Mutating a nanobody against a DUF3024 protein

The target is a DUF3024 domain-containing protein from Pseudomonadota.

Target sequence: MKSRASIPDITSAQLWVVETAVKERFGAGVVEVQVADSDIRLDPADREMTSCPTLYWTDGIAHFVIFKVGDGLYRSQFFYSKREQYGTGRREYDDLAECVSLLLKMEADQRSVRAA

Starting nanobody, numbered sequentially along its chain: QVQLQESGGGLVQAGGSLRLSCTTSGFSDSDIAYSWFRQAPGEEREFVGRIDADTGSTRYADSVKGRFTISRDNAKNTFYLQMNSLKTEDTAVYYCAATRLLFNLRYWGQGTQVTVSS

Backbone model:
């Protein structure tokens, strides 16, 4: 594993922010926000990947990830399968509440298009 | 709920053997790799070995190749690290891990101490 000391773990407050947004969208007790790690190439030119704290959840239809890529810095994706992955239009966020809010909104919009 | 729990750590003399176990739950069978990592005091966590759930294929760090073996018992949802010919350099906290390969998400156990005395 390759981890840089400059990326702090996800704090309880940070987890709470995401859990609250997820609960508001999906309902209490329906979806569990899981804490894991992901190996991310922070700069495309980097030879090494960096182990980043990651928040993950799924409602069985969509899969969501938020990567903590620095102190107070986040990236996000949602996807339906290996071949159907989406970003949110911004590479990085410095506000986790904004990050998760936009991630959920973008997926909700995309989900409506997929059902049509 | 995803959970991993290590057991089997302890004190052992150099040249001895020890077997670690990791009990897993909350994973489907496909696209999972099971791994062992270790961390000595003052060092970064380092890869020890991996077994792919689908193929049984294994890979090891050079420092342990030939001495350590990973295996899995699917019926018990448990994978193992057999450590032979232990050296004092093997002293570390050993962590089991599971990776969802599709999403590259790694989940960790709590760690078990292995101490190799001379």
């Amino acid at each position: 594993m390759k981890s840089r000391a400059s990326i702090p773990d996800i704090t309880s407050a940070q987890l709470w922010v995401v859990e609250t947004a997820v609960k508001e969208r999906f309902g209490a007790g329906v979806v569990e926000v899981q804490v894991a790690d992901s190996d991310i190439r922070l700069d495309p030119a980097d030879r090494e990947m960096t182990s980043c704290p990651t928040l993950y959840w799924t409602d069985g239809i969509a899969h969501f990830v938020i990567f903590k890529v620095g102190d107070g810095l986040y990236r996000s994706q949602f996807f339906y399968s290996k071949r159907e992955q989406y970003g949110t239009g911004r590479r990085e966020y410095d506000d986790l509440a904004e990050c998760v809010s936009l991630l959920l909104k973008m997926e909700a919009d995309q989900r409506s298009v997929r059902a049509a | 709920q995803v959970q991993l729990q290590e057991s089997g750590g302890g004190l052992v003399q150099a040249g001895g053997s020890l077997r670690l176990s990791c009990t897993t739950s909350g994973f489907s069978d496909s696209d999972i790799a099971y791994s062992w990592f270790r961390q000595a005091p003052g060092e970064e966590r380092e890869f020890v070995g991996r077994i792919d759930a689908d193929t049984g294929s294994t890979r090891y760090a050079d420092s342990v190749k030939g001495r350590f073996t990973i295996s899995r018992d699917n019926a018990k949802n448990t994978f193992y690290l057999q450590m032979n010919s232990l050296k004092t350099e093997d002293t570390a906290v050993y962590y089991c891990a599971a990776t969802r390969l599709l999403f590259n998400l790694r989940y960790w156990g709590q760690g078990t101490q292995v101490t190799v005395s001379s």

All structures and outcomes here are a model's predictions, plausible but unverified by experiment.

In the binder's CDR3 loop, N104 grazes target D37, S38 and D39, L105 rests on target Y56, and Y107 lies against target Q34 and A36, hydrogen bonding to Q34. How does N104Q/L105T/Y107M affect recognition?

Result: Predicted recognition suffers, so the starting design remains the reference, the best design so far. The pose shifts: Q104 pairs backbones with target D39, T105 bonds to target S38, and M107 takes over target Y56. The tyrosine's contacts go, and binder F103 leaves target H63, losses that may outweigh the gains.

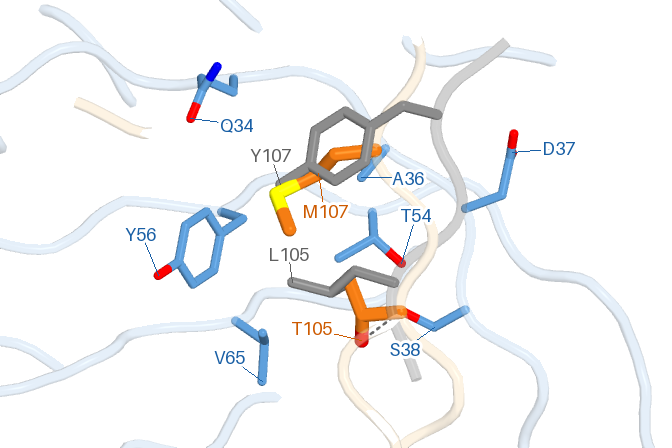
L105T/Y107M near target Q34, S38 and Y56, with old side chains gray, new ones orange and target residues blue. Dashes in these pictures mark polar contacts in a single prediction; some don't hold up in repeat predictions, and the text doesn't count them.

L105D alone puts an acid in place of the binder leucine that meets target Y56. Is this an improvement over the reference?

Result: No, it is a large predicted step backward, with no reliable bound arrangement. The likely reason is that a carboxylate pays heavily to shed water against an aromatic surface.

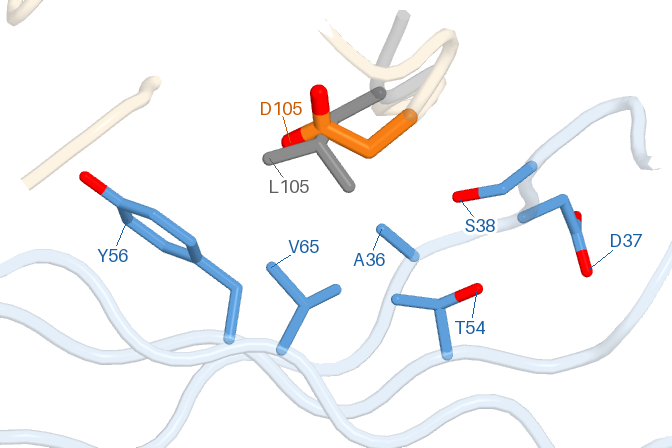
L105D beside target A36, T54 and Y56.

Binder D54 and S57, in CDR2, have no lasting contact with the target, while L102 leans on target K82. What does D54G/S57A/L102S mean for binding?

Result: Predicted binding is enhanced, and this variant becomes the reference. S102 only brushes K82, but binder N104 gains a hydrogen bond to the backbone of target D39, and L105 reaches target A36. A smaller residue at 102 may let the loop settle, though the CDR2 mutations could also contribute.

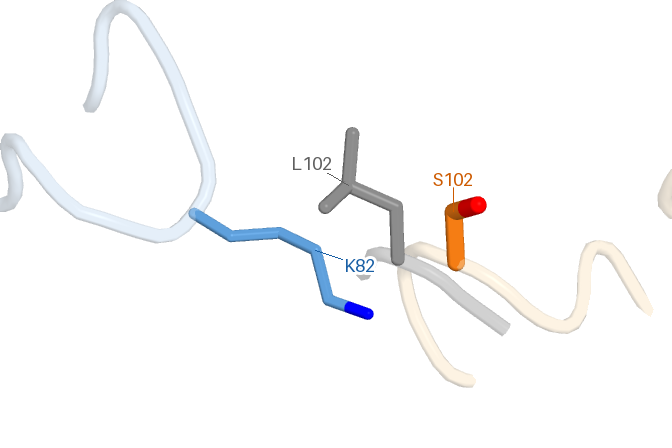
L102S next to target K82.

Binder T58, also in CDR2, makes no consistent target contact. What effect does the more hydrophobic T58I have on recognition?

Result: Predicted recognition looks essentially the same. Isoleucine finds no partner either, which probably explains the indifference, and T58 stays.

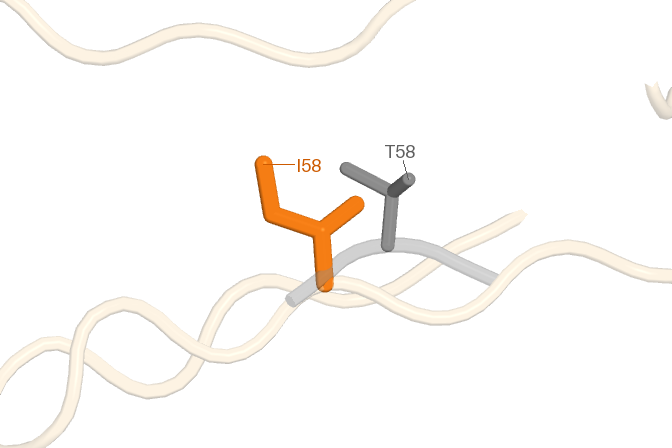
T58I, with no target residue near enough to draw.

Binder F103 sits against target H63 and F79, N104 bonds to the target's D39 backbone, and Y107 engages target Q34 and A36. Does F103S/N104Y/Y107F improve on the reference?

Result: No, the model makes it a step backward. S103 keeps only F79, Y104 pairs backbones with D39, and F107 adds target Y56 but cannot hydrogen bond to Q34 through its side chain. Less nonpolar bulk at 103 and the missing hydroxyl at 107 are both plausible costs.

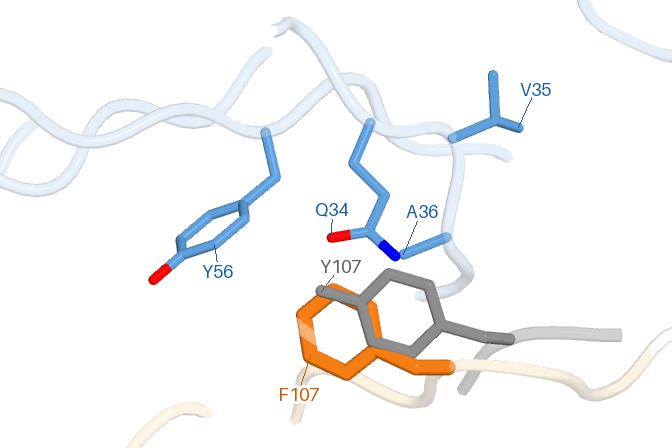
Y107F among target Q34, A36 and Y56.

Binder F103 covers target H63 and F79, L105 covers target A36 and Y56, and Y107 covers target Q34 and A36. How would you sum up the effect of F103D/L105I/Y107V?

Result: Predicted binding is greatly reduced, and the model cannot place the binder with confidence. A charge beside F79 and beta-branched residues at 105 and 107 could each spoil the hydrophobic fit.

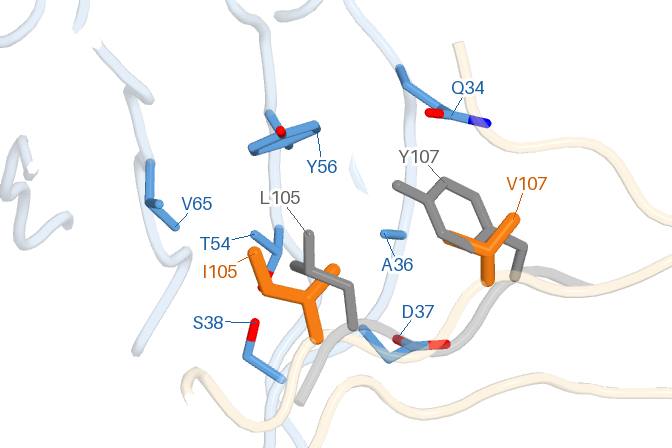
L105I/Y107V with target Q34, A36 and Y56.

Binder R106 pairs backbones with target D37, forms a salt bridge with target D39 and hydrogen bonds to target S51. S102 skims target K82, and Y107 bonds to target Q34. How does recognition respond to S102Y/R106Y/Y107F?

Result: Recognition is predicted to suffer. Y102 lies against K82, and Y106 keeps the backbone pairing but trades the salt bridge for a hydrogen bond. F107 gains target Y56 and loses its bond to Q34. The added aromatic contact seems a poor exchange for these polar interactions.

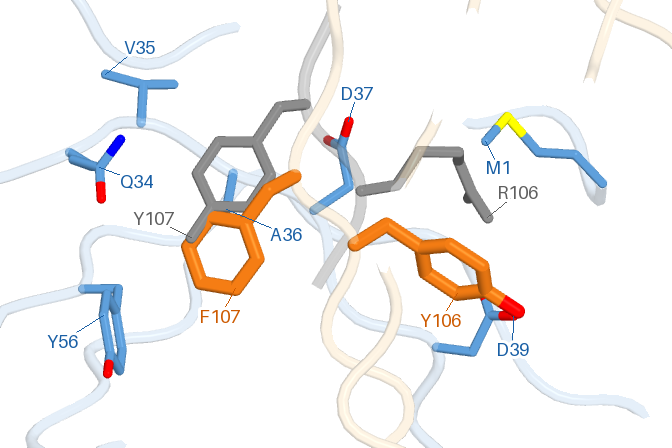
R106Y/Y107F near target Q34, D37, D39 and Y56.

In the reference, S102 is lightly in touch with target K82, L105 nestles against target A36 and Y56, and R106 holds target D37, D39 and S51. Is S102G/L105F/R106Y an improvement?

Result: No, it is predicted to be far worse, and no dependable pose emerges. Glycine may loosen the loop, phenylalanine may crowd the leucine's site, and tyrosine lacks the charge that complements D39.

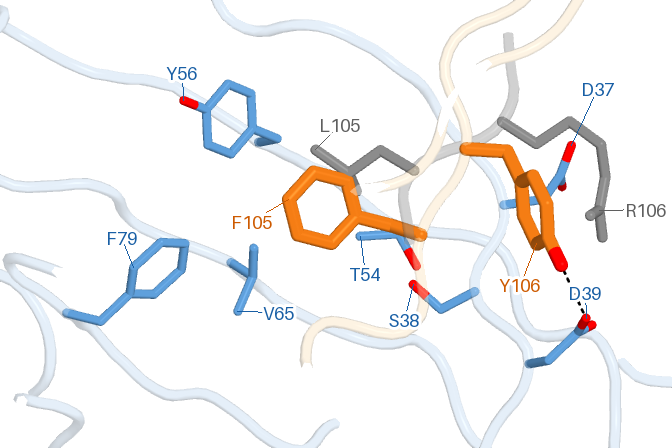
L105F/R106Y beside target D37, D39 and Y56.

R106N changes only the binder arginine that engages target D37, D39 and S51. What is the consequence for binding?

Result: Predicted binding is reduced. N106 preserves the backbone bond with D37, but the salt bridge and the S51 bond disappear. Binder N104 also loses its bond to D39, and L105 leaves target A36. Arginine's reach and charge therefore appear useful, perhaps also in seating its neighbours.

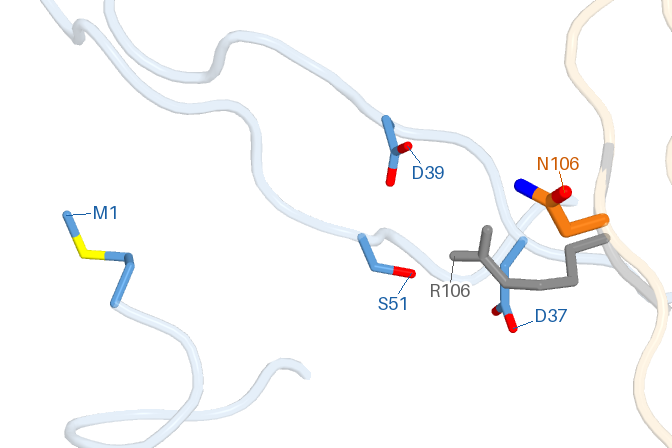
R106N with target D37, D39 and S51.

Consider binder S102 at the edge of target K82, R106 paired with target D39, and Y107 bonded to target Q34. What does S102R/R106L/Y107F do to recognition?

Result: Predicted recognition suffers badly, leaving no trustworthy pose. Leucine and phenylalanine cannot supply the side-chain bonds they replace, and arginine at 102 may be repelled by K82.

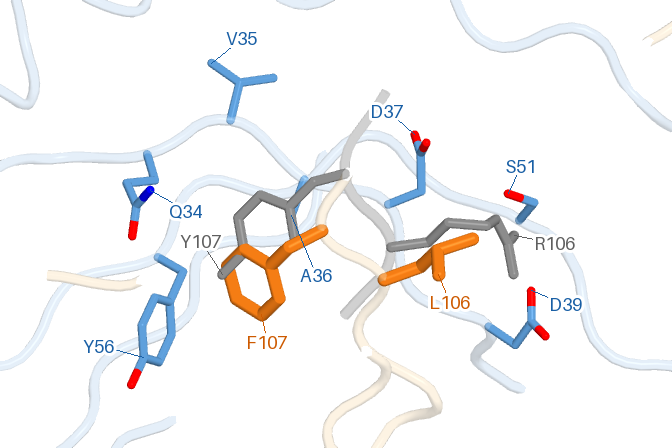
R106L/Y107F near target Q34, D37, D39 and S51.

Binder I32, in CDR1, has no regular target partner, while R100 and S102 just graze target Q34 and K82, respectively. Does I32V/R100M/S102L beat the reference?

Result: No, it falls behind in the prediction. M100 hardly reaches target Y56, and the restored L102 leans on K82 again as binder L105 loses target A36. This echoes the starting design, suggesting that leucine at 102 hinders the loop's seating, although the mutation is not isolated.

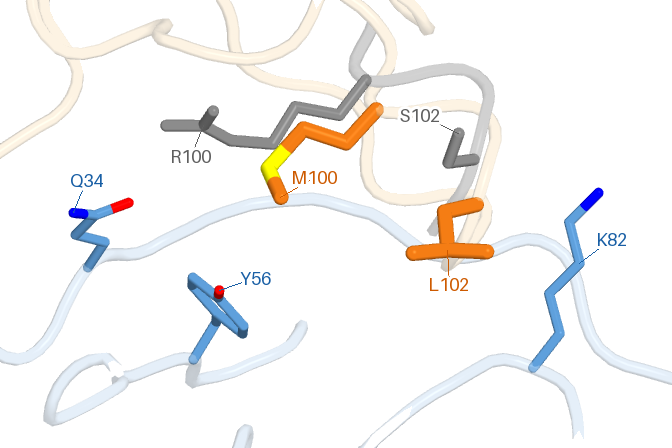
R100M/S102L with target Q34, Y56 and K82.

Binder D29 lacks a stable target contact, whereas F103 meets target H63 and F79, and L105 meets target A36 and Y56. What follows for binding from D29N/F103Y/L105P?

Result: Predicted binding is sharply reduced, and the binder's placement is uncertain. Proline removes leucine's reach and constrains the backbone, making it a reasonable suspect, but the other mutations may share the blame.

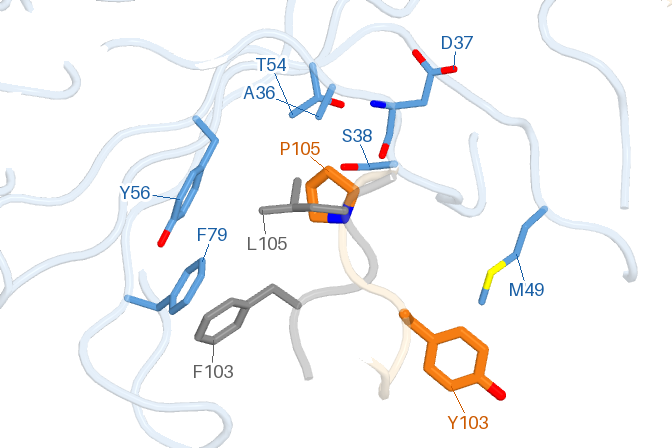
F103Y/L105P overlaid on the reference pose, near target A36, Y56 and F79.

Binder N104 bonds to the target's D39 backbone, while L105 and Y107 together cover target Q34, A36 and Y56. How well is the target recognised after N104H/L105K/Y107L?

Result: Predicted recognition deteriorates greatly, with no convincing complex. Lysine may fit the nonpolar site at 105 as poorly as aspartate does, and losing the tyrosine could add to the cost.

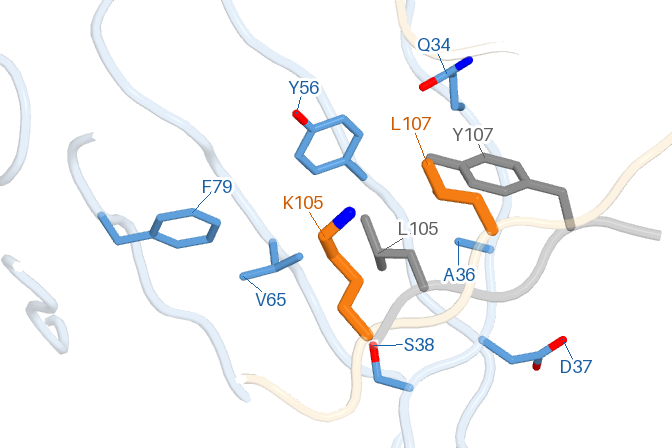
L105K/Y107L among target Q34, A36 and Y56.

Binder R100 and S102 make glancing contact with target Q34 and K82, and N104 holds the backbone of target D39. Is R100D/S102Q/N104H better than the reference?

Result: No, it is a predicted setback. D100 has no steady partner, Q102 still only skims K82, and H104 gives up the D39 bond. Binder Y107 also loses its bond to Q34, so weaker hydrogen bonding is a likely explanation.

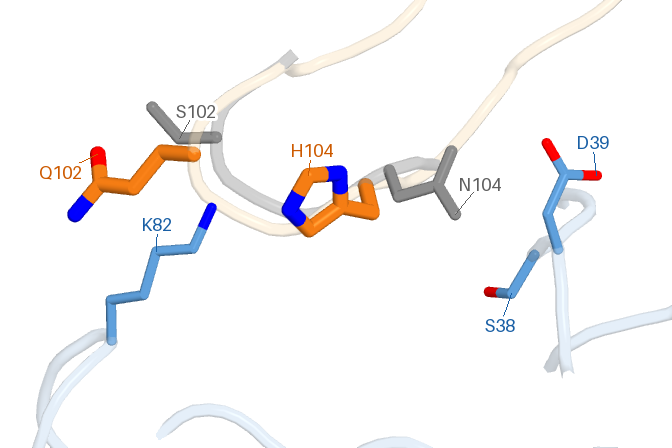
S102Q/N104H beside target S38, D39 and K82.

In the binder's CDR1, S28, S30 and I32 make no sustained contact with the target. How would you summarise the effect of S28T/S30N/I32T on binding?

Result: Predicted binding is enhanced, and all three mutations join the reference. The new residues make no sustained contact either, yet binder N104 now fits against target S38, and R106 lies more closely on target D37. An indirect effect on CDR3 is possible, but the contacts do not reveal how it arises.

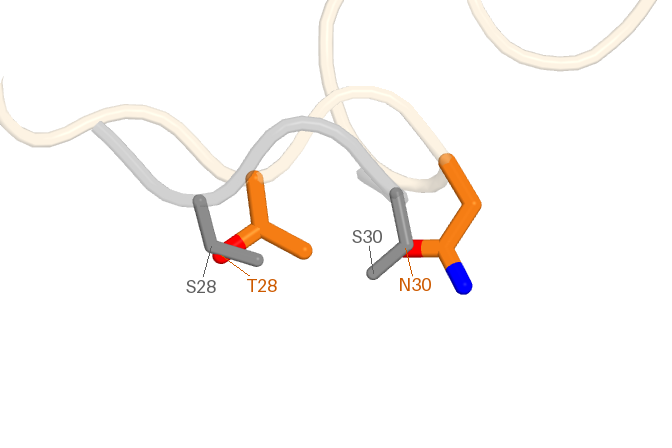
S28T/S30N, with no target residue close enough to show.

Binder R100 only brushes target Q34 and Y56 in this reference. How does R100Y change recognition?

Result: Predicted recognition suffers severely, and the model finds no reliable pose. Such light contacts do not explain so large a loss; perhaps the rigid ring disturbs the shape of CDR3.

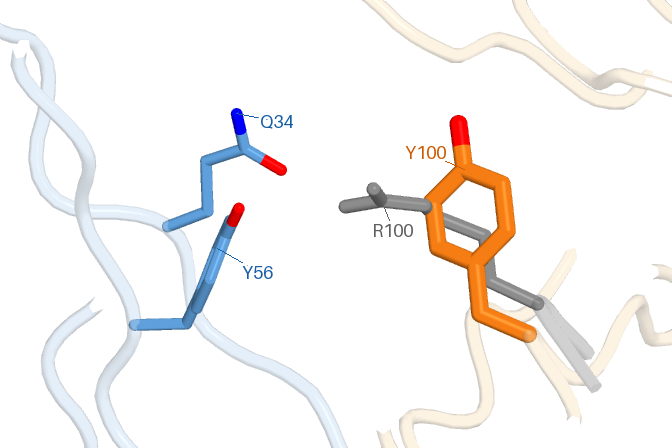
R100Y near target Q34 and Y56.

Binder S102 skims target K82, N104 hydrogen bonds with target S38 and D39, and R106 engages target D37, D39 and S51. Is S102K/N104E/R106L an advance on the reference?

Result: No, it is a large step backward in the model. K102 makes a backbone hydrogen bond with K82 and L106 retains D37, but the bonds at 104, the salt bridge and the S51 bond vanish. Adding an acid while removing arginine probably suits this acidic stretch of the target poorly.

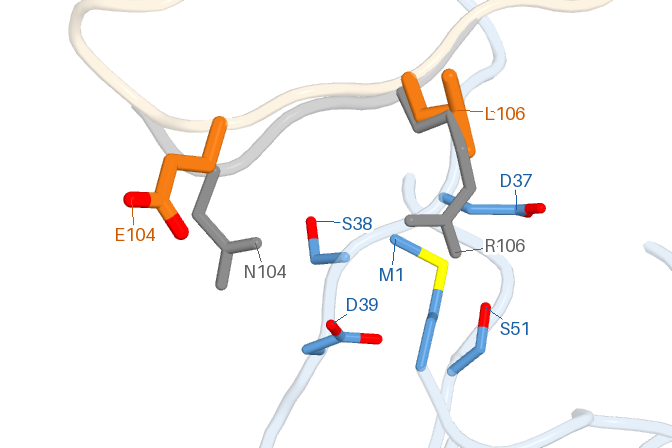
N104E/R106L with target D37, S38, D39 and S51.

F103L puts an aliphatic side chain in place of the binder ring that lies against target H63 and F79. What does it mean for binding?

Result: Predicted binding is enhanced, and the mutation is kept. L103 retains F79 and exchanges H63 for target Y56, which binder L105 also touches. Leucine's shape may fit these aromatic residues better while keeping the contact hydrophobic.

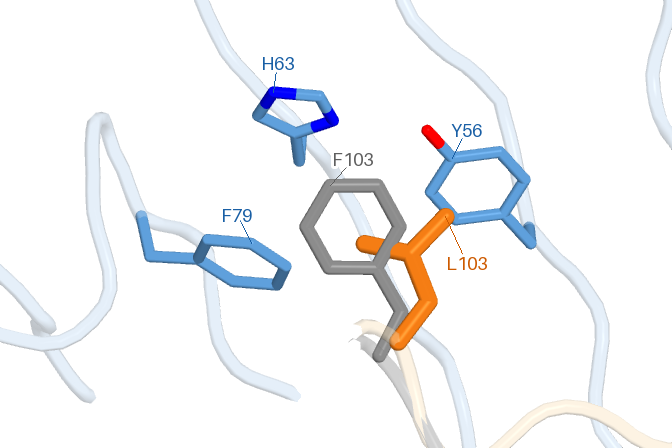
F103L among target Y56, H63 and F79.

The best design overall carries S28T/S30N/I32T/D54G/S57A/L102S/F103L. It is predicted to be far better than the start, and its interface is modelled with confidence.

Final sequence: QVQLQESGGGLVQAGGSLRLSCTTSGFTDNDTAYSWFRQAPGEEREFVGRIDAGTGATRYADSVKGRFTISRDNAKNTFYLQMNSLKTEDTAVYYCAATRLSLNLRYWGQGTQVTVSS

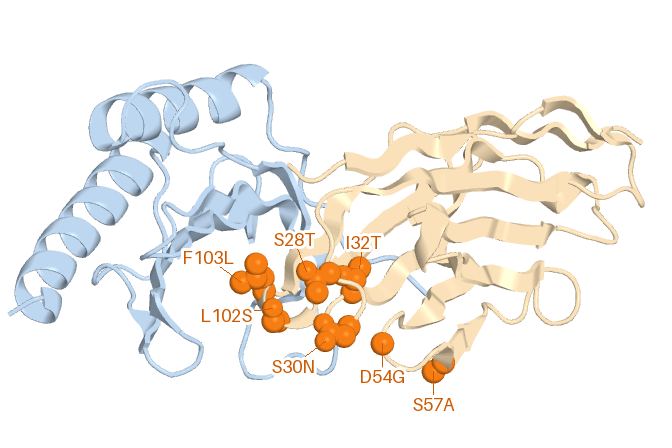
The whole final complex, with the target pale blue, the binder pale orange and side chains that differ from the start as orange spheres.

What, then, does this target want? The predictions favor a CDR3 that runs along the target strand from Q34 to D39. Arginine at binder position 106 pairs backbones with target D37 while reaching D39 and S51, and asparagine at 104 bonds with target S38 and D39. Leucines at 103 and 105 together cover target A36, T54, Y56 and F79. Tyrosine at 107 offers target Q34 both a ring and a hydrogen bond, though it is never mutated alone. From the framework, W108 bonds to target D37 and E44 to target S3.

The predictions also favor keeping arginine at 100 and, less certainly, a small serine at 102, along with the CDR1 and CDR2 mutations, whose individual contributions are unknown. The clearest things to avoid are an acid at 105, loss of arginine at 106 and tyrosine at 100. Every variant that replaces L105, R106 or Y107 is predicted to bind less well, even when it gains contacts elsewhere.